Mutating a nanobody against a bacterial SnoaL-like domain-containing protein

The target, a SnoaL-like domain-containing protein: MSKLIIQKFITAANSYDTQTVLDLFATDAVIDDVSVGENFEGLAGIKKYITTFFFGYHTKTELLSLEHTETGKILAKVDFTGDFGHETGGLEFRFNEAGLITIINAFLD

The starting nanobody (each chain is numbered sequentially): QLQLVESGGGLVQAGGSMRLSCAASRNIENAIMGWHRQAPGKQRELVAKILDDSTNYADSVKGRFTISRDNTKNTVYLQMNSLKVEDTAVYYCAAKIPFRRDDYWGQGTQVTVSS

Computed backbone of the complex, before any changes:
Amino acid sequence: MSKLIIQKFITAANSYDTQTVLDLFATDAVIDDVSVGENFEGLAGIKKYITTFFFGYHTKTELLSLEHTETGKILAKVDFTGDFGHETGGLEFRFNEAGLITIINAFLD
Amino acid sequence: QLQLVESGGGLVQAGGSMRLSCAASRNIENAIMGWHRQAPGKQRELVAKILDDSTNYADSVKGRFTISRDNTKNTVYLQMNSLKVEDTAVYYCAAKIPFRRDDYWGQGTQVTVSS
Repeated sequence: MSKLIIQKFITAANSYDTQTVLDLFATDAVIDDVSVGENFEGLAGIKKYITTFFFGYHTKTELLSLEHTETGKILAKVDFTGDFGHETGGLEFRFNEAGLITIINAFLD
Repeated sequence: QLQLVESGGGLVQAGGSMRLSCAASRNIENAIMGWHRQAPGKQRELVAKILDDSTNYADSVKGRFTISRDNTKNTVYLQMNSLKVEDTAVYYCAAKIPFRRDDYWGQGTQVTVSS
């Protein structure tokens, strides 16, 4: 279930649990974060993204809502708080047939 | 608020070297730090950026410029070697913090390369 996977991602990220986060991703997955202007590719890139930007800023992510925008594509509206301050934005998830995350597009409102 | 202050600019002859420093008022360990430059009448352009151990350079400066940082001093450096007249510009330090809409910018330091 895509909702359960998104909730697990948020819970693991908020708990700074690197391996649980990585286990949710396909090995060739990509995080594209507009606010930093970079793509983070593969499990190594995803690890760098999570450890630097979520763990390094003590980020807490609160899920506000989920919206199914297209087949295999789910927009999570989120509230971020951390050492950077407080922002709202979105995490748009895409999944493969095995239920692994293949793309996250991250952006701010 | 994060404040950035550049130093080390000035006049240098072509072929020479210069090191710019950017002092940050807060820890920059997890920020994407960068140097941009703006020549008279031109748009500001990225010169170099660093995140953790990963660096990227504009093609025009590859092999001549090196970005580095010292997180214990909250300072970013730009070592500029083999300077050309075309490198004449105001150099700006920038910081990109995740989950922030706007970048932080320093006030800039002038670099003038004379032939």

Every structure and outcome here is a computed prediction, and none has been measured in an assay.

1. Can the N30V+I97T mutant out-bind the starting design? Prediction: No, it falls short. Binder position 30 in CDR1 trades an amide for a hydrophobic side chain, while position 97 in CDR3 gains a hydroxyl. Neither design can be placed reliably on the target, so contacts offer no explanation. The start remains the running best.

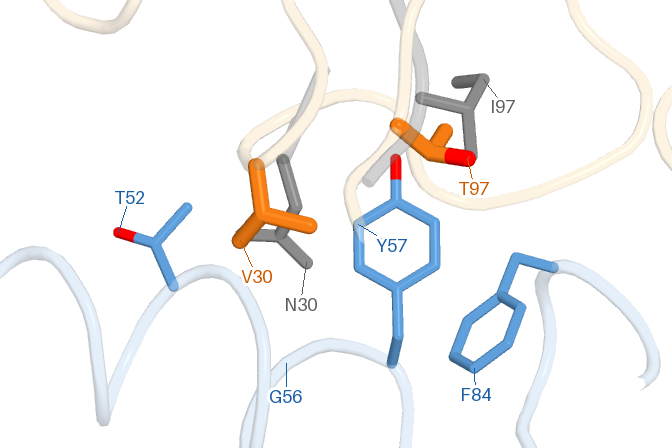
N30V+I97T near target T52, G56, Y57 and F84, with old side chains gray, new ones orange and target residues blue. Only one of the repeated predictions is pictured each time, with dashes for its possible hydrogen bonds; some don't hold up in repeat predictions, and the text doesn't count them.

2. Is the I32R mutant a stronger binder? Prediction: No, it is weaker. A hydrophobic CDR1 side chain becomes long and positively charged. With no trustworthy model of either complex, its partners are unknown.

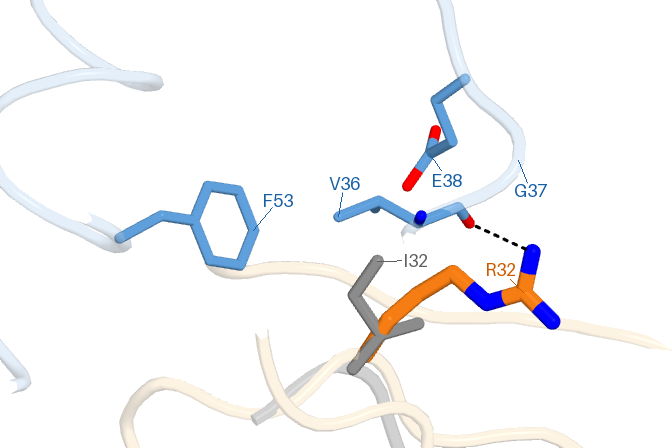
I32R beside target V36, E38 and F53.

3. Good or bad for binding: N30V+A31Y? Prediction: Bad. Neighboring CDR1 positions gain a branched side chain and an aromatic ring. The binding mode stays uncertain, and this mutant alone cannot separate their effects.

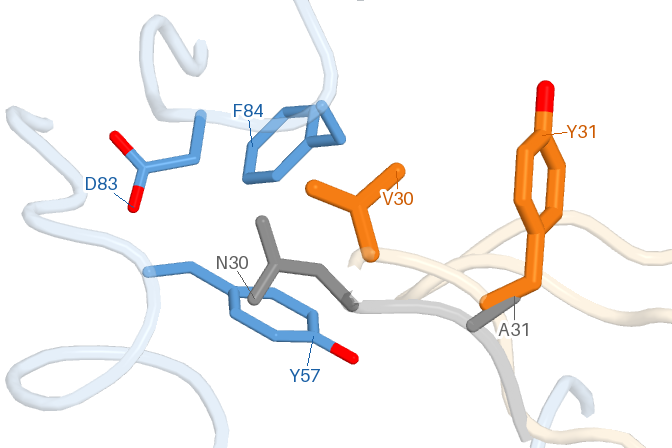
N30V+A31Y near target Y57, D83 and F84, with the old binder overlaid on the new pose.

4. Would dropping K96Y from the panel mean missing a better binder? Prediction: No, binding declines. CDR3 exchanges a flexible, positive side chain for a ring, but neither complex is defined well enough to show why that hurts.

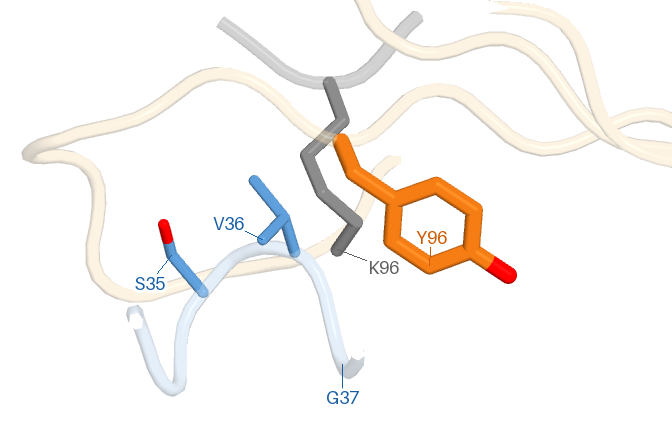
K96Y beside target S35, V36 and G37.

5. Does the nanobody bind the target better with R101K? Prediction: No, about the same. This CDR3 mutation keeps the positive charge, and the nanobody's placement remains unresolved.

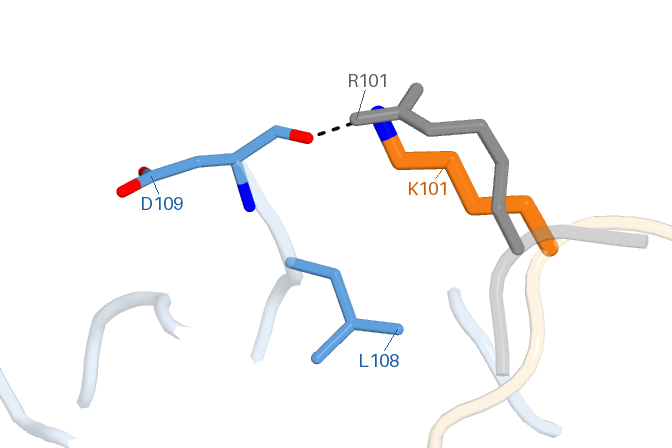
R101K beside target L108 and D109.

6. Can the R100V+R101K mutant out-bind the running best? Prediction: No, it ties. Since R101K alone also ties, removing the neighboring CDR3 charge seems to matter little here. There are still no dependable contacts to compare.

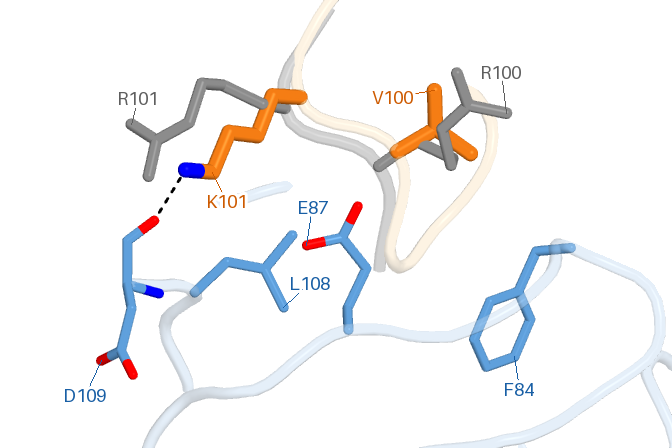
R100V+R101K near target F84, E87, L108 and D109.

7. Is the E29A+I97T mutant a stronger binder? Prediction: No, it binds about as well. Removing a negative charge from CDR1 and adding a hydroxyl to CDR3 leaves the complex uncertain, and the start is still the running best.

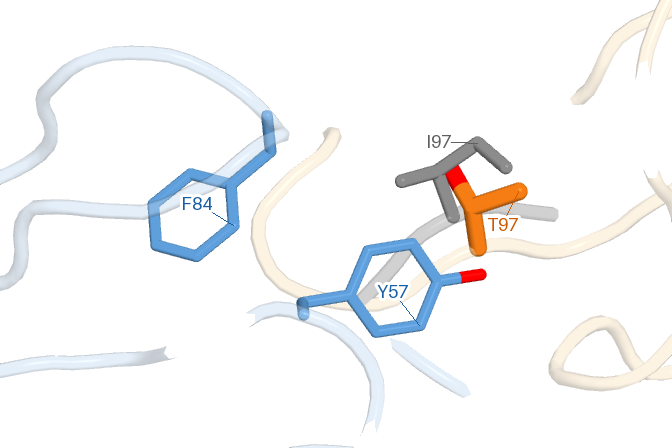
I97T beside target Y57 and F84.

8. Good or bad for binding: A31Y? Prediction: Good. The nanobody now takes a credible position on the target, with Y31 in CDR1 just grazing target Y57. The larger side chain may help settle the loop, though so light a contact hardly explains the gain. Mutant 3 differs from this one only by N30V, which is therefore unfavorable in this setting. A31Y is carried forward.

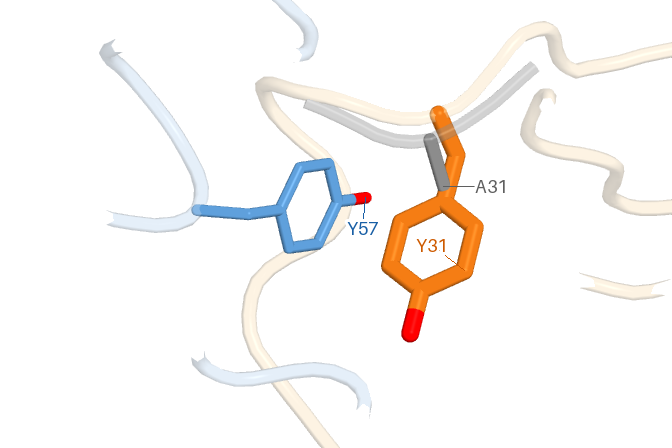
A31Y beside target Y57.

9. With Y31 in place, would skipping I32R mean missing a better binder? Prediction: No, binding declines sharply. Binder I32 rests against target V36 and F53, whereas the mutant has no reliable placement. That hydrophobic patch probably tolerates a long, charged side chain poorly, which also fits mutant 2.

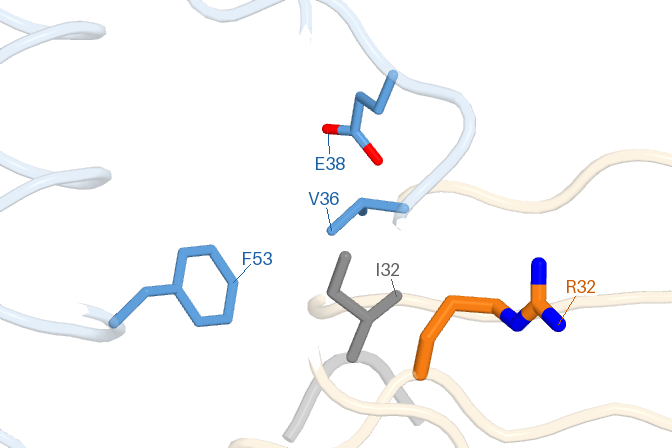
I32R near target V36, E38 and F53.

10. Does the nanobody bind better with D52N? Prediction: No, far worse. Binder D52 in CDR2 only brushes target K48, yet the complex becomes uncertain without it. Asparagine is similar in size but neutral, so lost attraction to the lysine is a plausible cause.

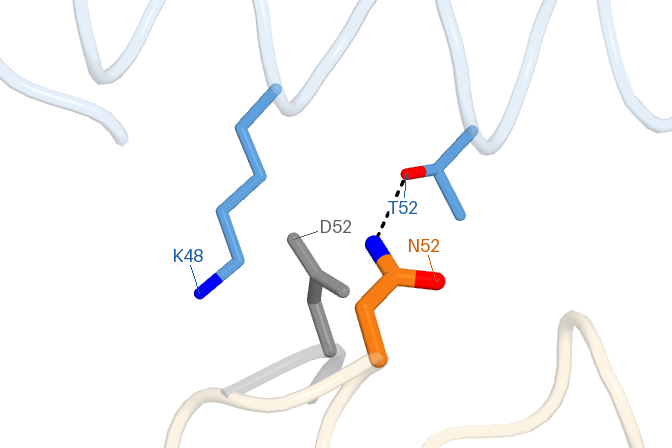
D52N beside target K48 and T52.

11. Can the Y31T+R100F mutant out-bind the running best? Prediction: No, it falls far short. Binder Y31 lightly contacts target Y57, and binder R100 skims target S35 and L108. The mutant has no convincing binding mode. Losing the helpful tyrosine may be responsible, but R100F could contribute too.

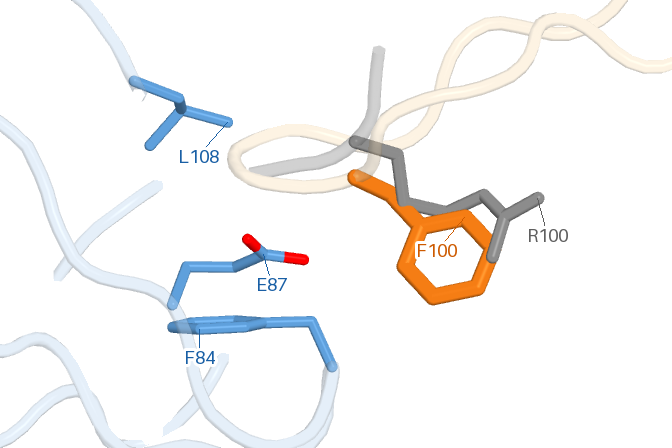
R100F near target F84, E87 and L108.

12. Is the N30S+I97V mutant a stronger binder? Prediction: No, it is much weaker. Binder N30 lies against target T52 and Y57, its backbone hydrogen-bonding to the latter, and binder I97 also leans on Y57. Shortening both side chains may remove support around that ring, although the mutant's structure is too uncertain to confirm it.

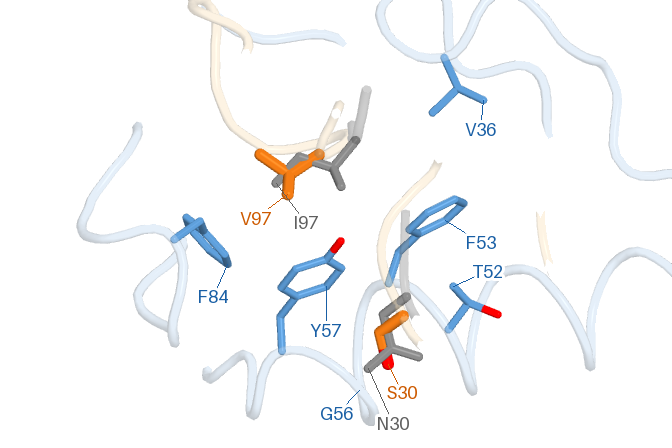
N30S+I97V near target V36, T52, F53 and Y57.

13. Good or bad for binding: N30V+I97T, now alongside Y31? Prediction: Good. Binder V30 keeps the backbone hydrogen bond and packing with target Y57, and meets target G56 instead of T52. Binder T97 hydrogen-bonds to Y57 where isoleucine only packed, and binder F99 gains contact with the same ring. This design differs from mutant 3 only by I97T, suggesting that the hydroxyl is useful beside Y57. The same pair loses without Y31 in mutant 1, so context matters. Both mutations join the running best.

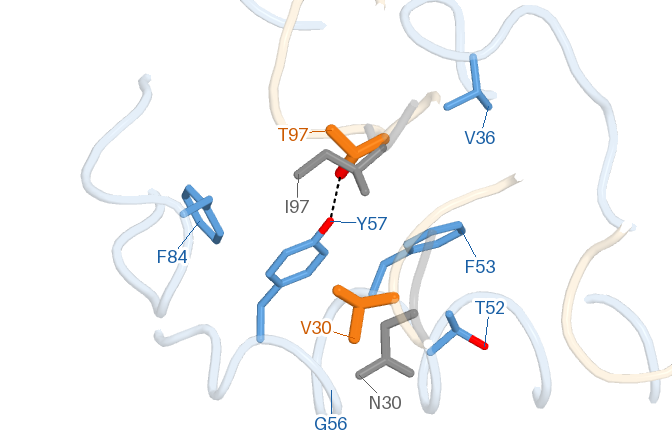
N30V+I97T near target T52, G56, Y57 and F84.

14. Would leaving out L51H+R101Y mean missing a better binder? Prediction: No, binding drops steeply. Binder L51 in CDR2 nestles against target F40, K48 and F53. Binder R101 lies along target L108 and hydrogen-bonds to the backbone of target D109. The mutant cannot be positioned with confidence. Histidine may be too polar for the aromatic patch, or tyrosine may miss arginine's hydrogen bond.

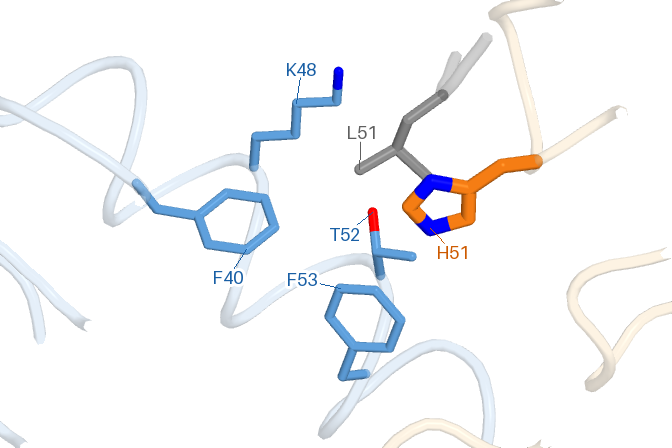
L51H beside target F40, K48, T52 and F53.

15. Does the nanobody bind better with F99I? Prediction: No, much worse. Binder F99 in CDR3 sits among target F53, F54, Y57, T59, F80 and F84, and with isoleucine no dependable complex emerges. Hydrophobicity alone seems insufficient, as this largely aromatic pocket probably needs the reach and flat face of a ring.

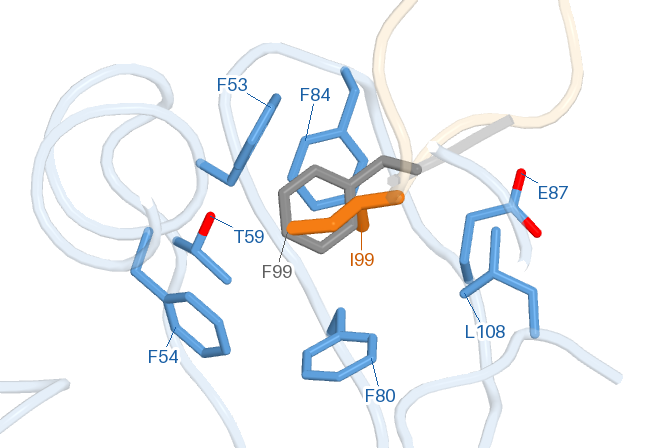
F99I among target F53, F54, T59, F80 and F84.

16. Can the E29A+R100V mutant out-bind the running best? Prediction: Yes, it can. Before and after, binder position 29 only grazes target T52, and position 100 grazes target S35 and L108. The changes come elsewhere: binder K96 gains a hydrogen bond to the backbone of target V36, binder T97 adds packing against target Y57, and binder V30 loses its backbone hydrogen bond to Y57. Trimming two long, charged side chains at the rim may let the loops resettle, but neither mutation can be credited alone. Both are carried forward.

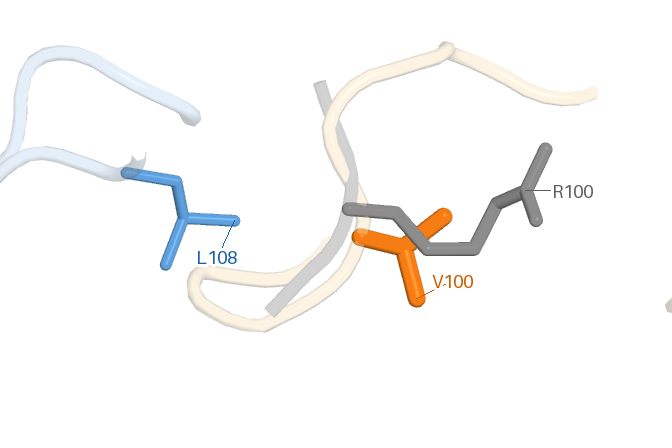
R100V beside target L108.

17. Is the Y31D+S54T mutant a stronger binder? Prediction: No, it is far weaker. Binder Y31 brushes target Y57, and binder S54 in CDR2 hydrogen-bonds to target K48, while the mutant's placement is unresolved. Replacing the ring with a charge may undo the benefit of A31Y, or threonine's extra methyl may crowd the hydrogen bond.

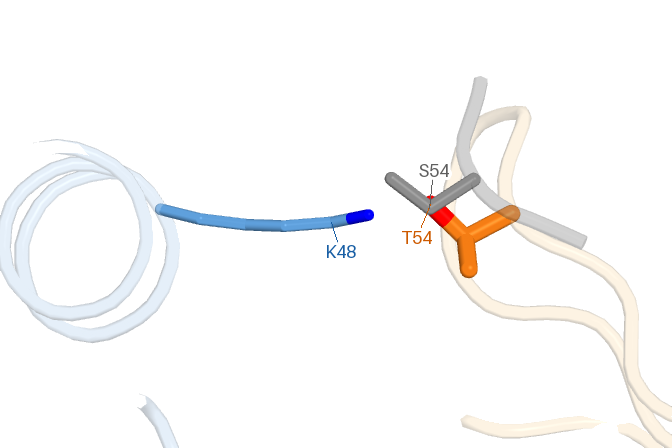
S54T beside target K48.

18. Good or bad for binding: T97L+R101P? Prediction: Very bad. Leucine lacks the hydroxyl that binder T97 offers target Y57. Proline cannot mimic binder R101's reach to target L108 and D109, and it also constrains the CDR3 backbone. Either mutation could explain why no reliable complex is found.

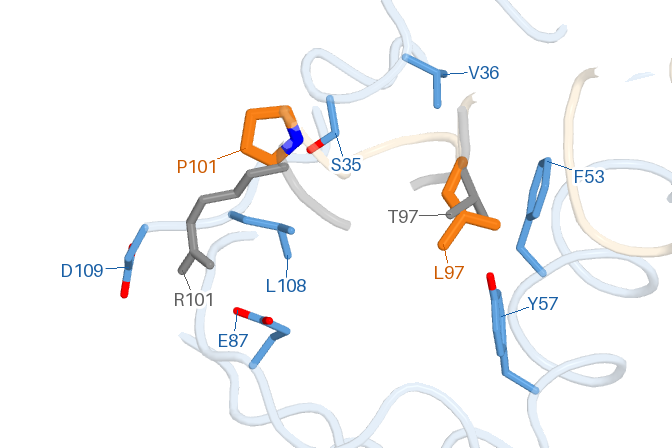
T97L+R101P near target Y57, L108 and D109, with the mutant overlaid on the earlier design's pose.

19. Would dropping P98D mean missing a better binder? Prediction: No, binding declines greatly. Binder P98 in CDR3 fits against target D33, V36, Y49 and F53, and its backbone hydrogen-bonds to target S35. The mutant loses any clear binding mode. Aspartate probably loosens the loop while bringing a negative charge close to target D33 and its hydrophobic neighbors.

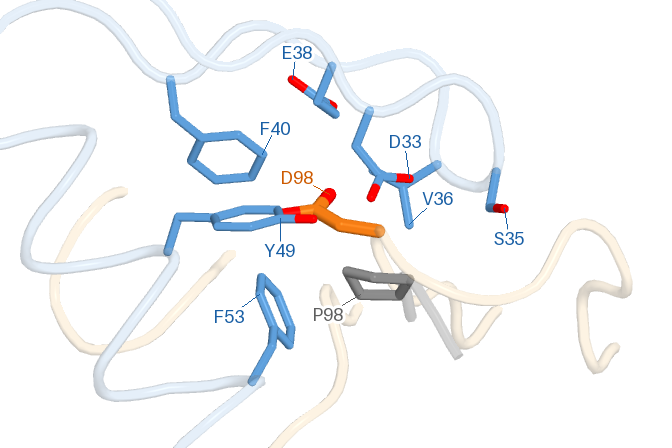
P98D near target D33, S35, V36, Y49 and F53, with the mutant overlaid on the earlier design's pose.

The best design overall is mutant 16, which carries E29A+N30V+A31Y+I97T+R100V. It is predicted to bind far better than the start, and its interface is modelled with moderate confidence.

Its sequence: QLQLVESGGGLVQAGGSMRLSCAASRNIAVYIMGWHRQAPGKQRELVAKILDDSTNYADSVKGRFTISRDNTKNTVYLQMNSLKVEDTAVYYCAAKTPFVRDDYWGQGTQVTVSS

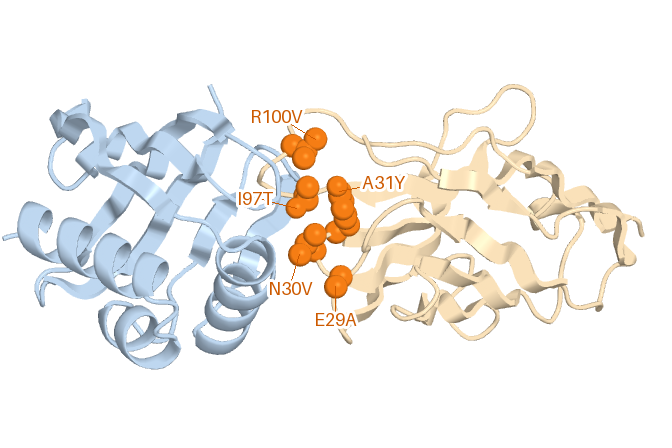
The whole final complex, with the target pale blue, the binder pale orange and side chains that differ from the start as orange spheres.

What does this target want from a binder? The predictions favor a hydrophobic core around target F53. In CDR3, that means an aromatic F99 in the pocket lined by target F53, F54, Y57, F80 and F84, and a rigid P98 against target V36 and Y49. Aliphatic side chains at binder I32 and L51 extend the coverage across target V36, F40 and F53.

Around target Y57, they favor binder Y31, V30 and a hydrogen-bonding T97 as a set. Polar contacts surround the core. Binder K49 forms a salt bridge with target E38, while target K48 meets a salt bridge from binder D53, a hydrogen bond from S54 and the nearby charge of D52. The binder's long, basic K96 and R101 reach the target backbone at V36 and D109. At the rim, small uncharged residues at binder positions 29 and 100 are favored together.

The predictions argue against putting a charge at binder position 32 or 98, removing the ring at 99, neutralizing D52 or placing tyrosine at 96. Replacing binder Y31, L51, S54 or T97, or removing the charge of R101, also looks risky, though those losses come only from paired mutations.